Designing an antibody Fv against a bacterial GIY-YIG domain-containing protein

A helix-borne tryptophan is the landmark of this site on the target, a bacterial GIY-YIG domain-containing protein. The site also includes a second tryptophan, several leucines and a mix of charged side chains.

Target sequence: MEYFVYIMTNKSKGTLYIGITNNLIRRVYEHKNELTDGFTKKYKIKRLVHFEVFDYVHNALQREKTLKHWKRDWKIRLIEELNPQWKDLWETICS

Starting Fv: VH: QITLKESGPTLVKPTQTLTLTCTFSGFSLSTYVVGVSWIRQPPGKALEWLALINYDDDTKNNPSLKSRLTVTKDTSKNQVVLTMTNMDPVDTATYYCARIGSGPQHDYWGQGTLVTVSS VL: DIQMTQSPSSLSTSVGDRVTITCRASQGIEIMLAWYQQKPGKAPKLLIYEASVLQSGVASRFSGSGSGTDFTFTISSLQPEDVATYFCQQRYEYPVTFGQGTKLEIK

The two are predicted to dock like this:
């Protein structure tokens, strides 16, 4: 079973949302179609800009907690390491 | 299982151009948020990062060598190619390719290939 | 470029002993530091990233700590298979840079 910690945004260097899921494609689809009320719907956060894969839920939970407490600059650096143009990774995960 | 392997000449003459190929399996540069770096280690010295190319064709080169380095990829063959011009004996080193995973660490490395530059 | 300085350059100790290696960055790198093990004739193996996070499949006797400029790598109880050279690496900015290494031997 794979677990994902992911970062969504509304624009380059925009509002960042950090989530965890065991089904990244379904969860990002839900965010893109505003299928859940809350933060991401309110701020129209629809762009997947980063994700990490874990074999064990404990490691993913700890990573999500860590990233949620990171400074904004640290999260931006993390995203820009492999995604400097802040491209939506939706097509990448769907292929 | 993720693996990487370097291939290319083991002996080059000064001023020649070195071309090294990294062939990998167990991941793809077209469907994952990953990259491949080239890193070298002169005998008895520290590792030196050279360049990377990511899934999205974005590249970074070490500024100290940037005019000498070109990194390209062929995703259909699972290959990344390093080209380094104007080789010099100080460039003698073991050359590694390594994957940069999405958390972005050099998590898998090839066995390395020793390249000797001498007349 | 950010310079990484390791100490000691070599270390000889006994099986079962606690091993401590340090790494200093020439400027603040927050927690963006990794530790690698390299055995002779082999490629480096990632042990620890983000200063303190164990890579999957790595033994729990390995640990790391630190932030900013000063970092520590620890083997809690040295095993014979731990004979290797250990390197730190920063990824705070490109080019990523490595320490000179610490050669660990058993007495």
């Amino acid at each position: 079973m794979e677990y994902f910690v992911y970062i969504m945004t509304n624009k380059s260097k925009g509002t960042l949302y950090i989530g965890i899921t065991n089904n990244l494609i379904r969860r990002v689809y839900e965010h893109k179609n505003e299928l859940t009320d809350g933060f991401t719907k309110k701020y129209k956060i629809k762009r997947l800009v980063h994700f990490e894969v874990f074999d064990y839920v404990h490691n993913a939970l700890q990573r999500e907690k860590t990233l949620k407490h990171w400074k904004r600059d640290w999260k931006i650096r993390l995203i820009e390491e492999l995604n400097p143009q802040w491209k939506d990774l939706w097509e990448t995960i769907c292929s | 299982q993720i693996t990487l392997k370097e291939s290319g000449p083991t002996l080059v003459k000064p001023t020649q151009t070195l071309t090294l190929t990294c062939t990998f399996s167990g991941f793809s540069l077209s469907t994952y948020v990953v990259g491949v770096s080239w890193i070298r280690q002169p005998p008895g010295k520290a590792l030196e990062w050279l360049a990377l190319i990511n899934y999205d064709d974005d590249t970074k080169n070490n500024p100290s060598l940037k005019s000498r380095l070109t990194v390209t990829k062929d995703t259909s063959k699972n290959q990344v190619v390093l080209t380094m011009t104007n080789m010099d004996p100080v460039d003698t080193a073991t050359y590694y390719c390594a994957r940069i995973g999405s958390g972005p660490q050099h998590d898998y490395w090839g066995q390395g290939t020793l390249v000797t530059v001498s007349s | 470029d950010i310079q990484m300085t390791q100490s000691p350059s070599s270390l000889s100790t006994s099986v079962g002993d606690r091993v401590t290696i340090t790494c200093r960055a020439s400027q603040g790198i927050e927690i963006m530091l990794a530790w690698y093990q390299q055995k002779p004739g082999k490629a480096p193996k990632l042990l620890i990233y983000e200063a303190s996070v164990l890579q999957s499949g790595v033994a729990s006797r390995f640990s790391g700590s630190g932030s900013g400029t000063d970092f520590t790598f620890t083997i809690s109880s040295l095993q014979p298979e731990d004979v290797a050279t250990y390197f730190c690496q920063q990824r705070y900015e490109y080019p990523v840079t490595f320490g000179q290494g610490t050669k660990l031997e058993i007495k």

All structures and outcomes here are predicted by computer, and none has been checked in the laboratory. Numbering runs sequentially along each chain. Binder residues are marked VH or VL, and all others belong to the target.

Design 1 combines VH V33S, VH S102I and VL Y94K. VH V33 rests against F51, L82 and L89, VH S102 grazes the strand from H50 to V53, and VL Y94 lies against E81 and hydrogen-bonds to it. How does this design compare with the start?

Prediction: It ranks about the same, and the starting design is kept. VH S33 only brushes L82, and VH P104 loses contact with L78, but VH I102 meets E52 and VL K94 forms a salt bridge with E81. The gains and losses may cancel.

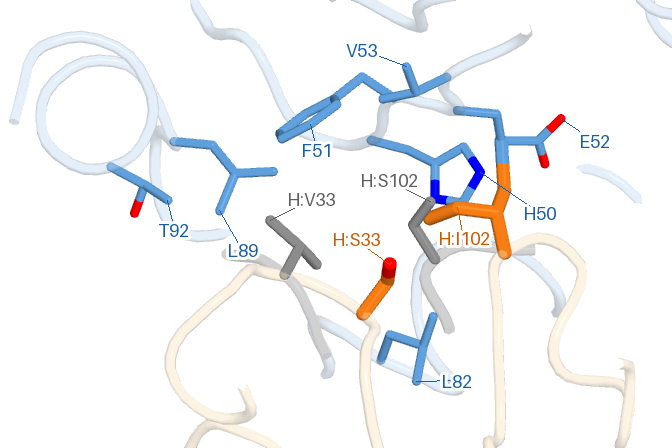
VH S102I and VH V33S near target H50 to V53, L82 and L89, with old side chains gray, new ones orange and target residues blue. Dashes in these pictures mark polar contacts in a single prediction; the text goes by what most predictions agree on, which may be fewer bonds.

Design 2 makes VH S30R, VH G101S and VL Y94A. VH S30 skims S95, VH G101 skims L82, and VL Y94 hydrogen-bonds to E81. What follows?

Prediction: The ranking hardly moves, so nothing is carried forward. VH R30 grazes T92 and VH S101 grazes L82. VL A94 loses E81 and VH P104 loses L78 and E81, while VL R91 settles against E81, perhaps compensating.

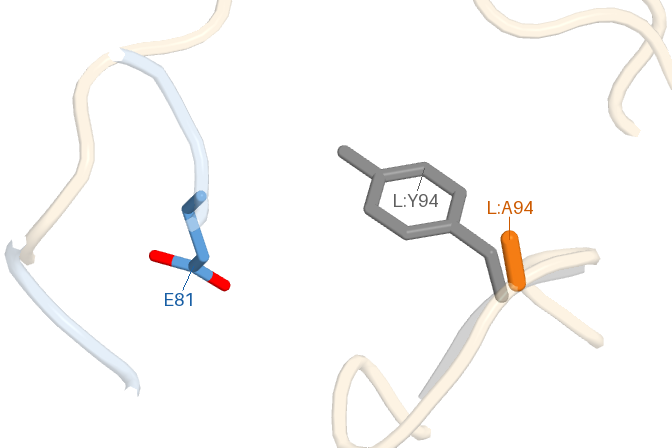
VL Y94A beside target E81.

What happens in design 3, with VH G103R and VL E50T? VH G103 lightly touches E52, while VL E50 forms a salt bridge with R63 and leans on W70.

Prediction: This design underperforms in silico and is dropped. Its placement on the target is too uncertain to read contacts from. Crowding by the arginine or loss of the salt bridge could be responsible.

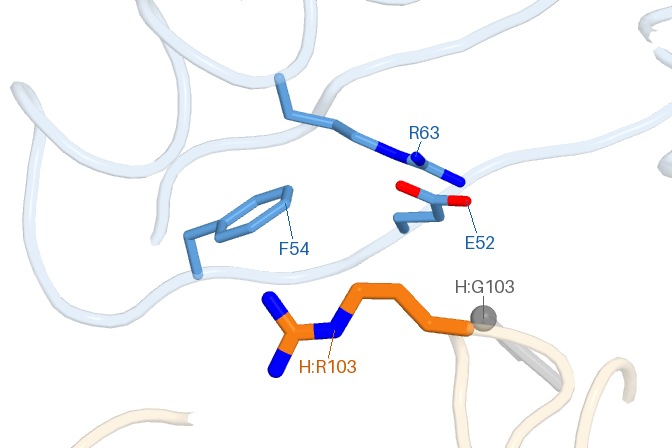
VH G103R with target E52, F54 and R63.

Design 4 introduces VH T31L, VH G101V and VL R91Q. The old residues make only glancing contacts: VH T31 with T92 and S95, VH G101 with L82, and VL R91 with E81. Does replacing them matter?

Prediction: The design ranks worse and is set aside. No reliable bound arrangement emerges, so contacts cannot explain the decline.

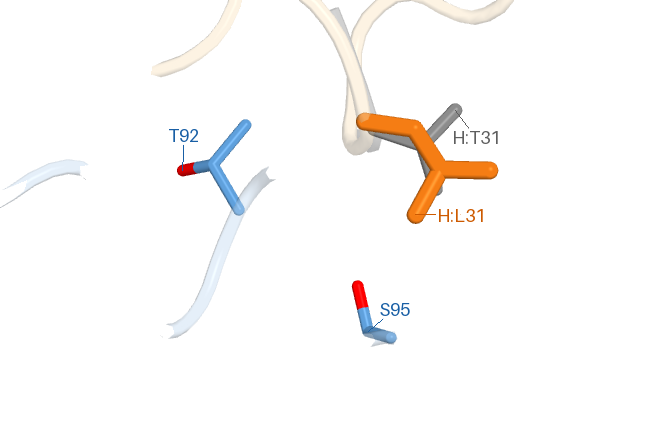
VH T31L near target T92 and S95.

Design 5 has a single replacement in CDR-H3, VH P104T. The proline sits against L78 and E81. How does threonine fare?

Prediction: It outperforms the start in silico, giving the best design so far. VH T104 has no stable target contact, and VL Y94 loses its hold on E81, but VH Q105 now hydrogen-bonds to that glutamate. Removing the rigid proline may let the loop present the neighboring glutamine better.

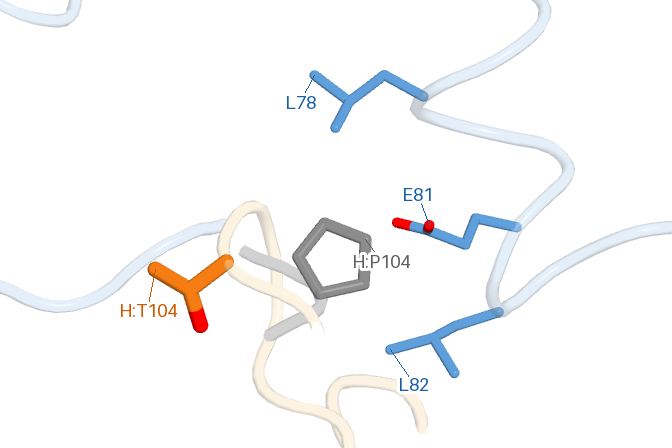
VH P104T with target L78, E81 and L82.

Design 6 adds VH K60R in CDR-H2 and VL M32F in CDR-L1. The lysine has no lasting contact, and the methionine lies against W74. What is the effect?

Prediction: The design ranks better, and both replacements are carried forward. VL F32 contacts R77 as well as W74, VL E30 gains a salt bridge with K71, and VH R60 brushes E80, E81 and P84. A flat aromatic ring plausibly suits the faces of tryptophan and arginine, though this pairing cannot assign credit.

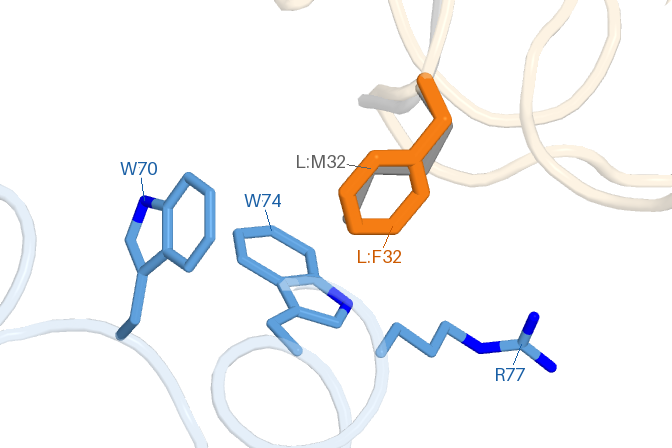
VL M32F among target W70, W74 and R77.

Design 7 tries VH S102R, VL F32L and VL Y94H. At this stage VH S102 hydrogen-bonds to the F51 backbone, VL F32 lies against W74 and R77, and VL Y94 just reaches E81. Where does it rank?

Prediction: It ranks far worse than the best design so far and is discarded. VH R102 touches E52 but lacks the backbone bond, VL L32 keeps only R77, and VL H94 has no steady partner. VL E30 switches its salt bridge from K71 to R77. Losing the backbone bond or the aromatic contact could each contribute.

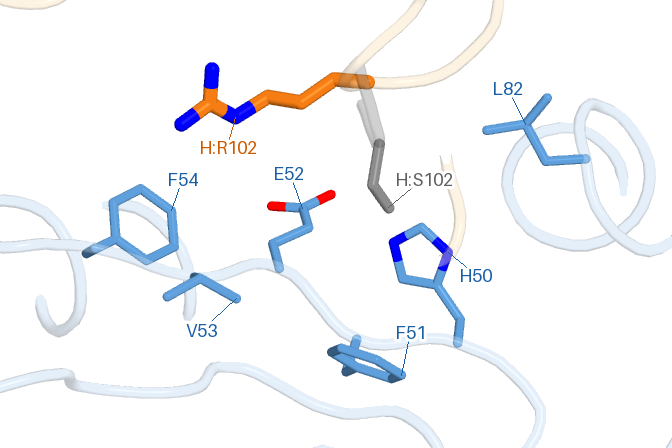
VH S102R beside target H50 to F54 and L82.

Design 8 makes VH V33S alone, in CDR-H1, where valine nestles against F51, L82 and L89. What does serine do here?

Prediction: The design underperforms in silico, so valine stays. VH S33 only grazes F51 and L82, although VH T31 gains contact with T92 and VH Y32 with H50. A small polar side chain probably covers this hydrophobic patch poorly, a cost the other replacements in design 1 may have masked.

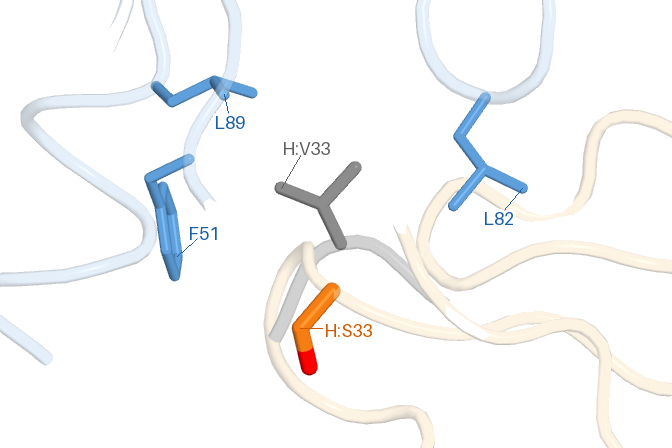
VH V33S facing target F51, L82 and L89.

Design 9 brings together VH Y55R, VL Y94V and VL V96W. VH Y55 hydrogen-bonds to N83 and rests on L89. In CDR-L3, VL Y94 skims E81 and VL V96 has no consistent contact. How does the combination do?

Prediction: It ranks better and becomes the best design so far. VH R55 lies against T92 and hydrogen-bonds to it, VL W96 presses on E81, and VL V94 has no stable contact. VH R60 also gains a hydrogen bond to the E81 backbone. The tryptophan may fill space that valine cannot reach, but the gain belongs to the whole set.

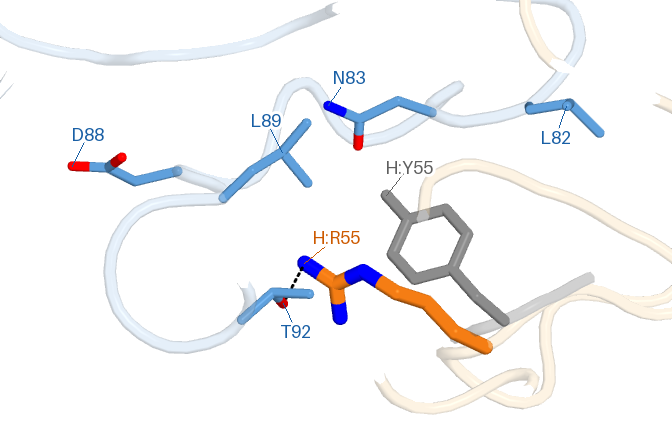
VH Y55R with target N83, L89 and T92.

Design 10 pairs VH R55W with VL E30D. VH R55 engages T92, while VL E30 forms a salt bridge with K71 and both touches and hydrogen-bonds to W74. Does the ranking shift?

Prediction: It stays about level, and neither replacement is kept. VH W55 hydrogen-bonds to the L82 backbone and spreads over N83, K87 and L89. The shorter VL D30 retains W74 but loses K71, possibly offsetting the tryptophan's broader contact.

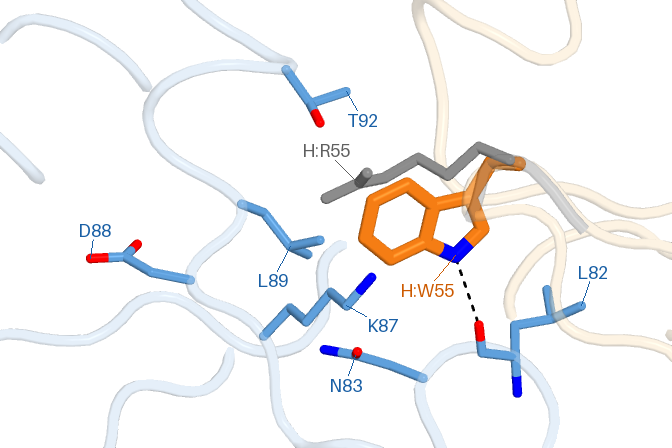
VH R55W near target L82, N83, K87, L89 and T92.

In design 11, VL F32H exchanges one ring for another. The phenylalanine now contacts W70, W74 and R77. How does histidine compare?

Prediction: It underperforms by a wide margin in silico, and phenylalanine stays. VL H32 only brushes W70 and R77, and VL E30 loses its salt bridge with K71, though VH R60 gains a bond to the E80 backbone. Histidine is probably too small and polar for this cluster.

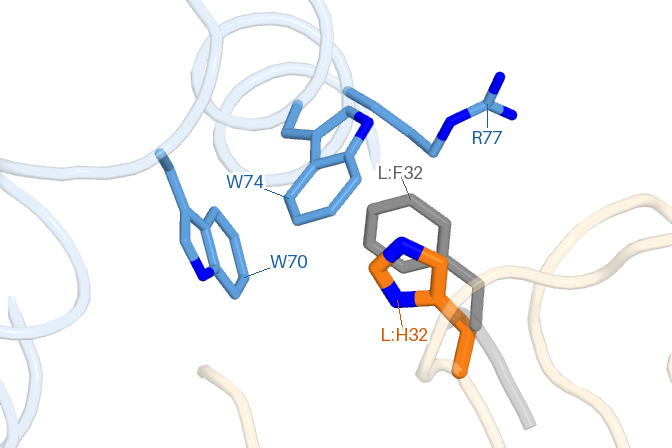
VL F32H among target W70, W74 and R77.

Design 12 makes VH R55N, VL E50T and VL Y92D. VH R55 bonds to T92, VL E50 pairs with R63 and touches W70, and VL Y92 lies along R77, bonding to it through its own backbone. What is the result?

Prediction: This design ranks far worse and is not kept. VH N55 has no steady contact, and VL T50 keeps W70 but loses R63. VL D92 forms a salt bridge with R77, which apparently cannot make up for the losses. No single replacement can be blamed.

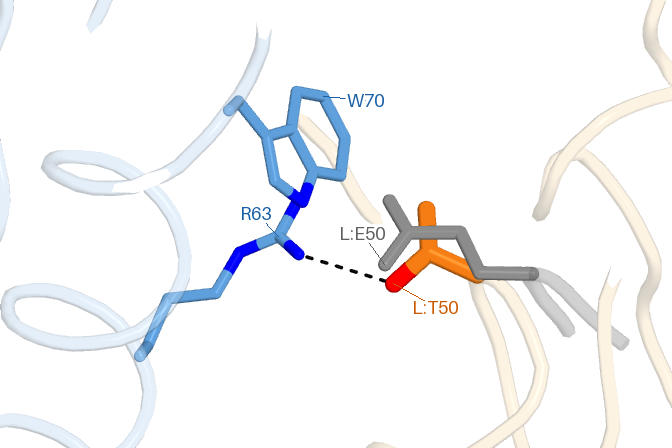
VL E50T with target R63 and W70.

What about design 13, with VH R55E and VL I31L? The arginine engages T92, and the isoleucine rests against W70 and W74.

Prediction: The pair greatly underperforms in silico and is dropped. VL L31 still meets both tryptophans, but VH E55 loses T92 and VL E30 loses K71. A negative charge may be unwelcome near target D88, or leucine's different branching may disturb CDR-L1.

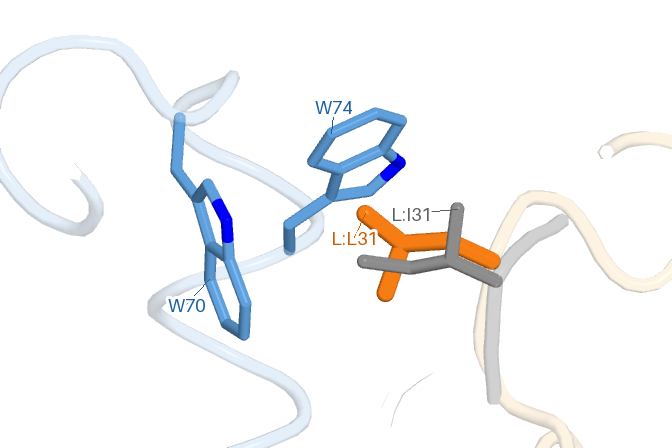
VL I31L beside target W70 and W74.

Design 14 tests VH R60L, replacing an arginine that hydrogen-bonds to the E81 backbone. How does leucine perform?

Prediction: It ranks worse, so arginine remains. VH L60 makes no lasting contact, although VH L52 now reaches L82 and VH T104 touches and bonds to E81. Leucine's side chain cannot donate a hydrogen bond, which is the likely cost.

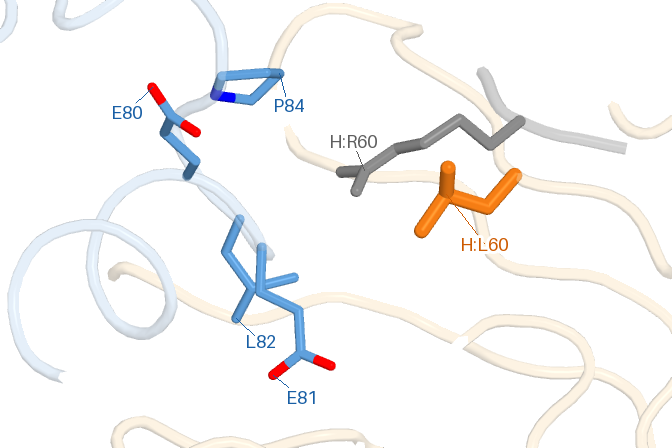
VH R60L near target E80, E81, L82 and P84.

Design 15 combines VH V33S, VH R55W and VL R91K. VH V33 covers F51, L82 and L89, VH R55 bonds to T92, and VL R91 forms a salt bridge with E81. What is the net effect?

Prediction: The ranking is essentially unchanged, and the best design so far stands. VH S33 merely skims L82, and VH Y32 loses V53. VL K91 preserves the salt bridge, while VH W55 bonds to the L82 backbone and lies across K87, L89 and T92. The tryptophan may restore some of the hydrophobic cover that serine gives up.

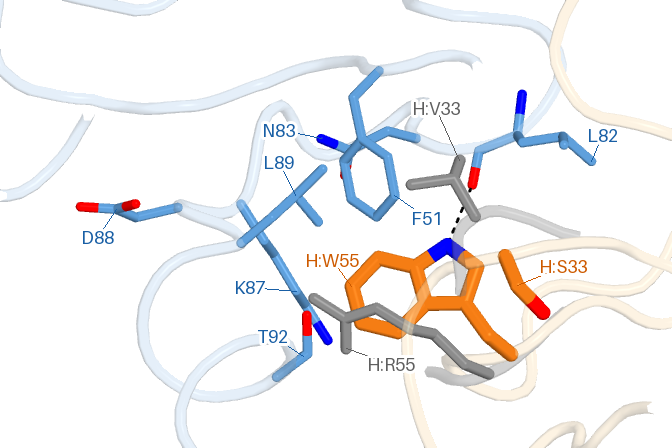
VH R55W and VH V33S with target F51, L82, K87, L89 and T92.

Design 16 makes only VL W96I, where the tryptophan leans on E81. What happens with isoleucine?

Prediction: The design ranks far worse, and tryptophan is retained. VL I96 has no stable target contact, and a new bond from VH R60 to the E80 backbone does not rescue it. Like the original valine, isoleucine seems too short to reach E81.

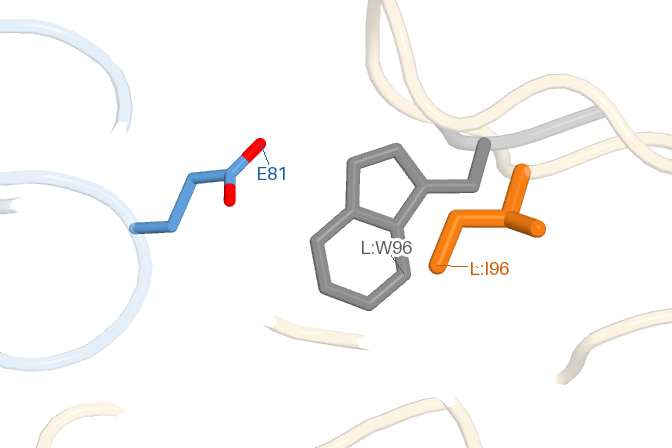
VL W96I beside target E81.

Design 17 makes VL F32L by itself, replacing the ring that touches W70, W74 and R77. How does an aliphatic side chain do?

Prediction: It underperforms heavily in silico and is not adopted. VL L32 keeps only R77, while VL E30 loses K71 and VH Y32 loses V53. Taken with histidine and the original methionine, this suggests that the position favors a side chain that is both aromatic and nonpolar.

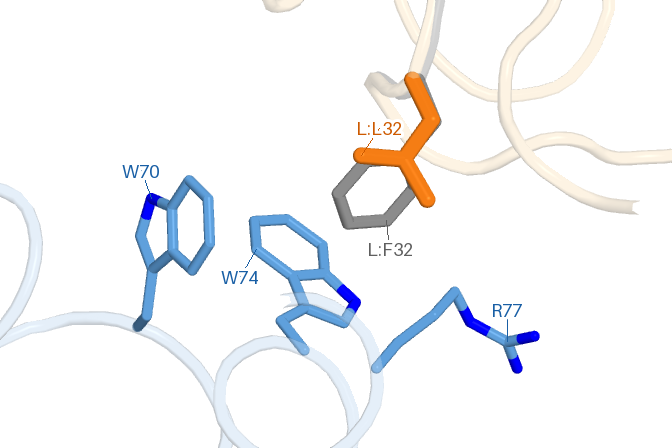
VL F32L among target W70, W74 and R77.

The best design overall is design 9, which carries VH Y55R, VH K60R, VH P104T, VL M32F, VL Y94V and VL V96W. It ranks far better than the start, and its interface is predicted with confidence.

Final Fv: VH: QITLKESGPTLVKPTQTLTLTCTFSGFSLSTYVVGVSWIRQPPGKALEWLALINRDDDTRNNPSLKSRLTVTKDTSKNQVVLTMTNMDPVDTATYYCARIGSGTQHDYWGQGTLVTVSS VL: DIQMTQSPSSLSTSVGDRVTITCRASQGIEIFLAWYQQKPGKAPKLLIYEASVLQSGVASRFSGSGSGTDFTFTISSLQPEDVATYFCQQRYEVPWTFGQGTKLEIK

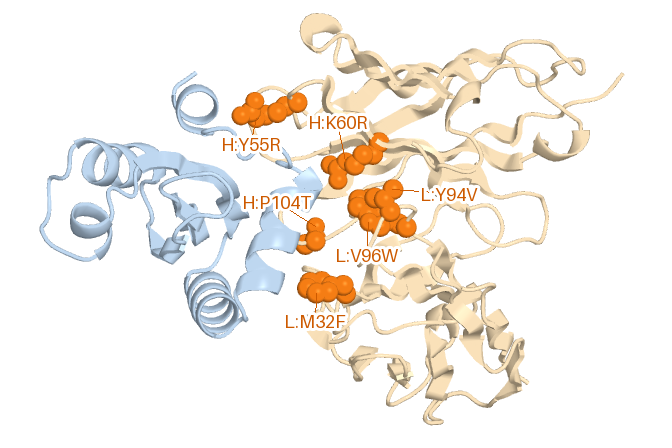
The final complex, with the target pale blue, the binder pale orange and side chains that differ from the start as orange spheres.

The predictions most clearly favor phenylalanine at VL 32, against W70, W74 and R77, and tryptophan at VL 96, against E81. They also favor hydrophobic valine at VH 33 over F51, L82 and L89, arginine at VH 60 to reach the E81 backbone, and threonine over proline at VH 104. Around these, VL R91 and VH Q105 engage E81, VL E30 and VL E50 pair with K71 and R63, and VH S102 bonds to the F51 backbone, though their separate contributions are unresolved.

At VH 55, arginine or tryptophan appears acceptable, whereas asparagine and glutamate lose contact and occur only in combinations that rank far worse. The replacements the predictions argue against most directly are histidine or leucine at VL 32, isoleucine at VL 96, leucine at VH 60 and, without compensating changes, serine at VH 33.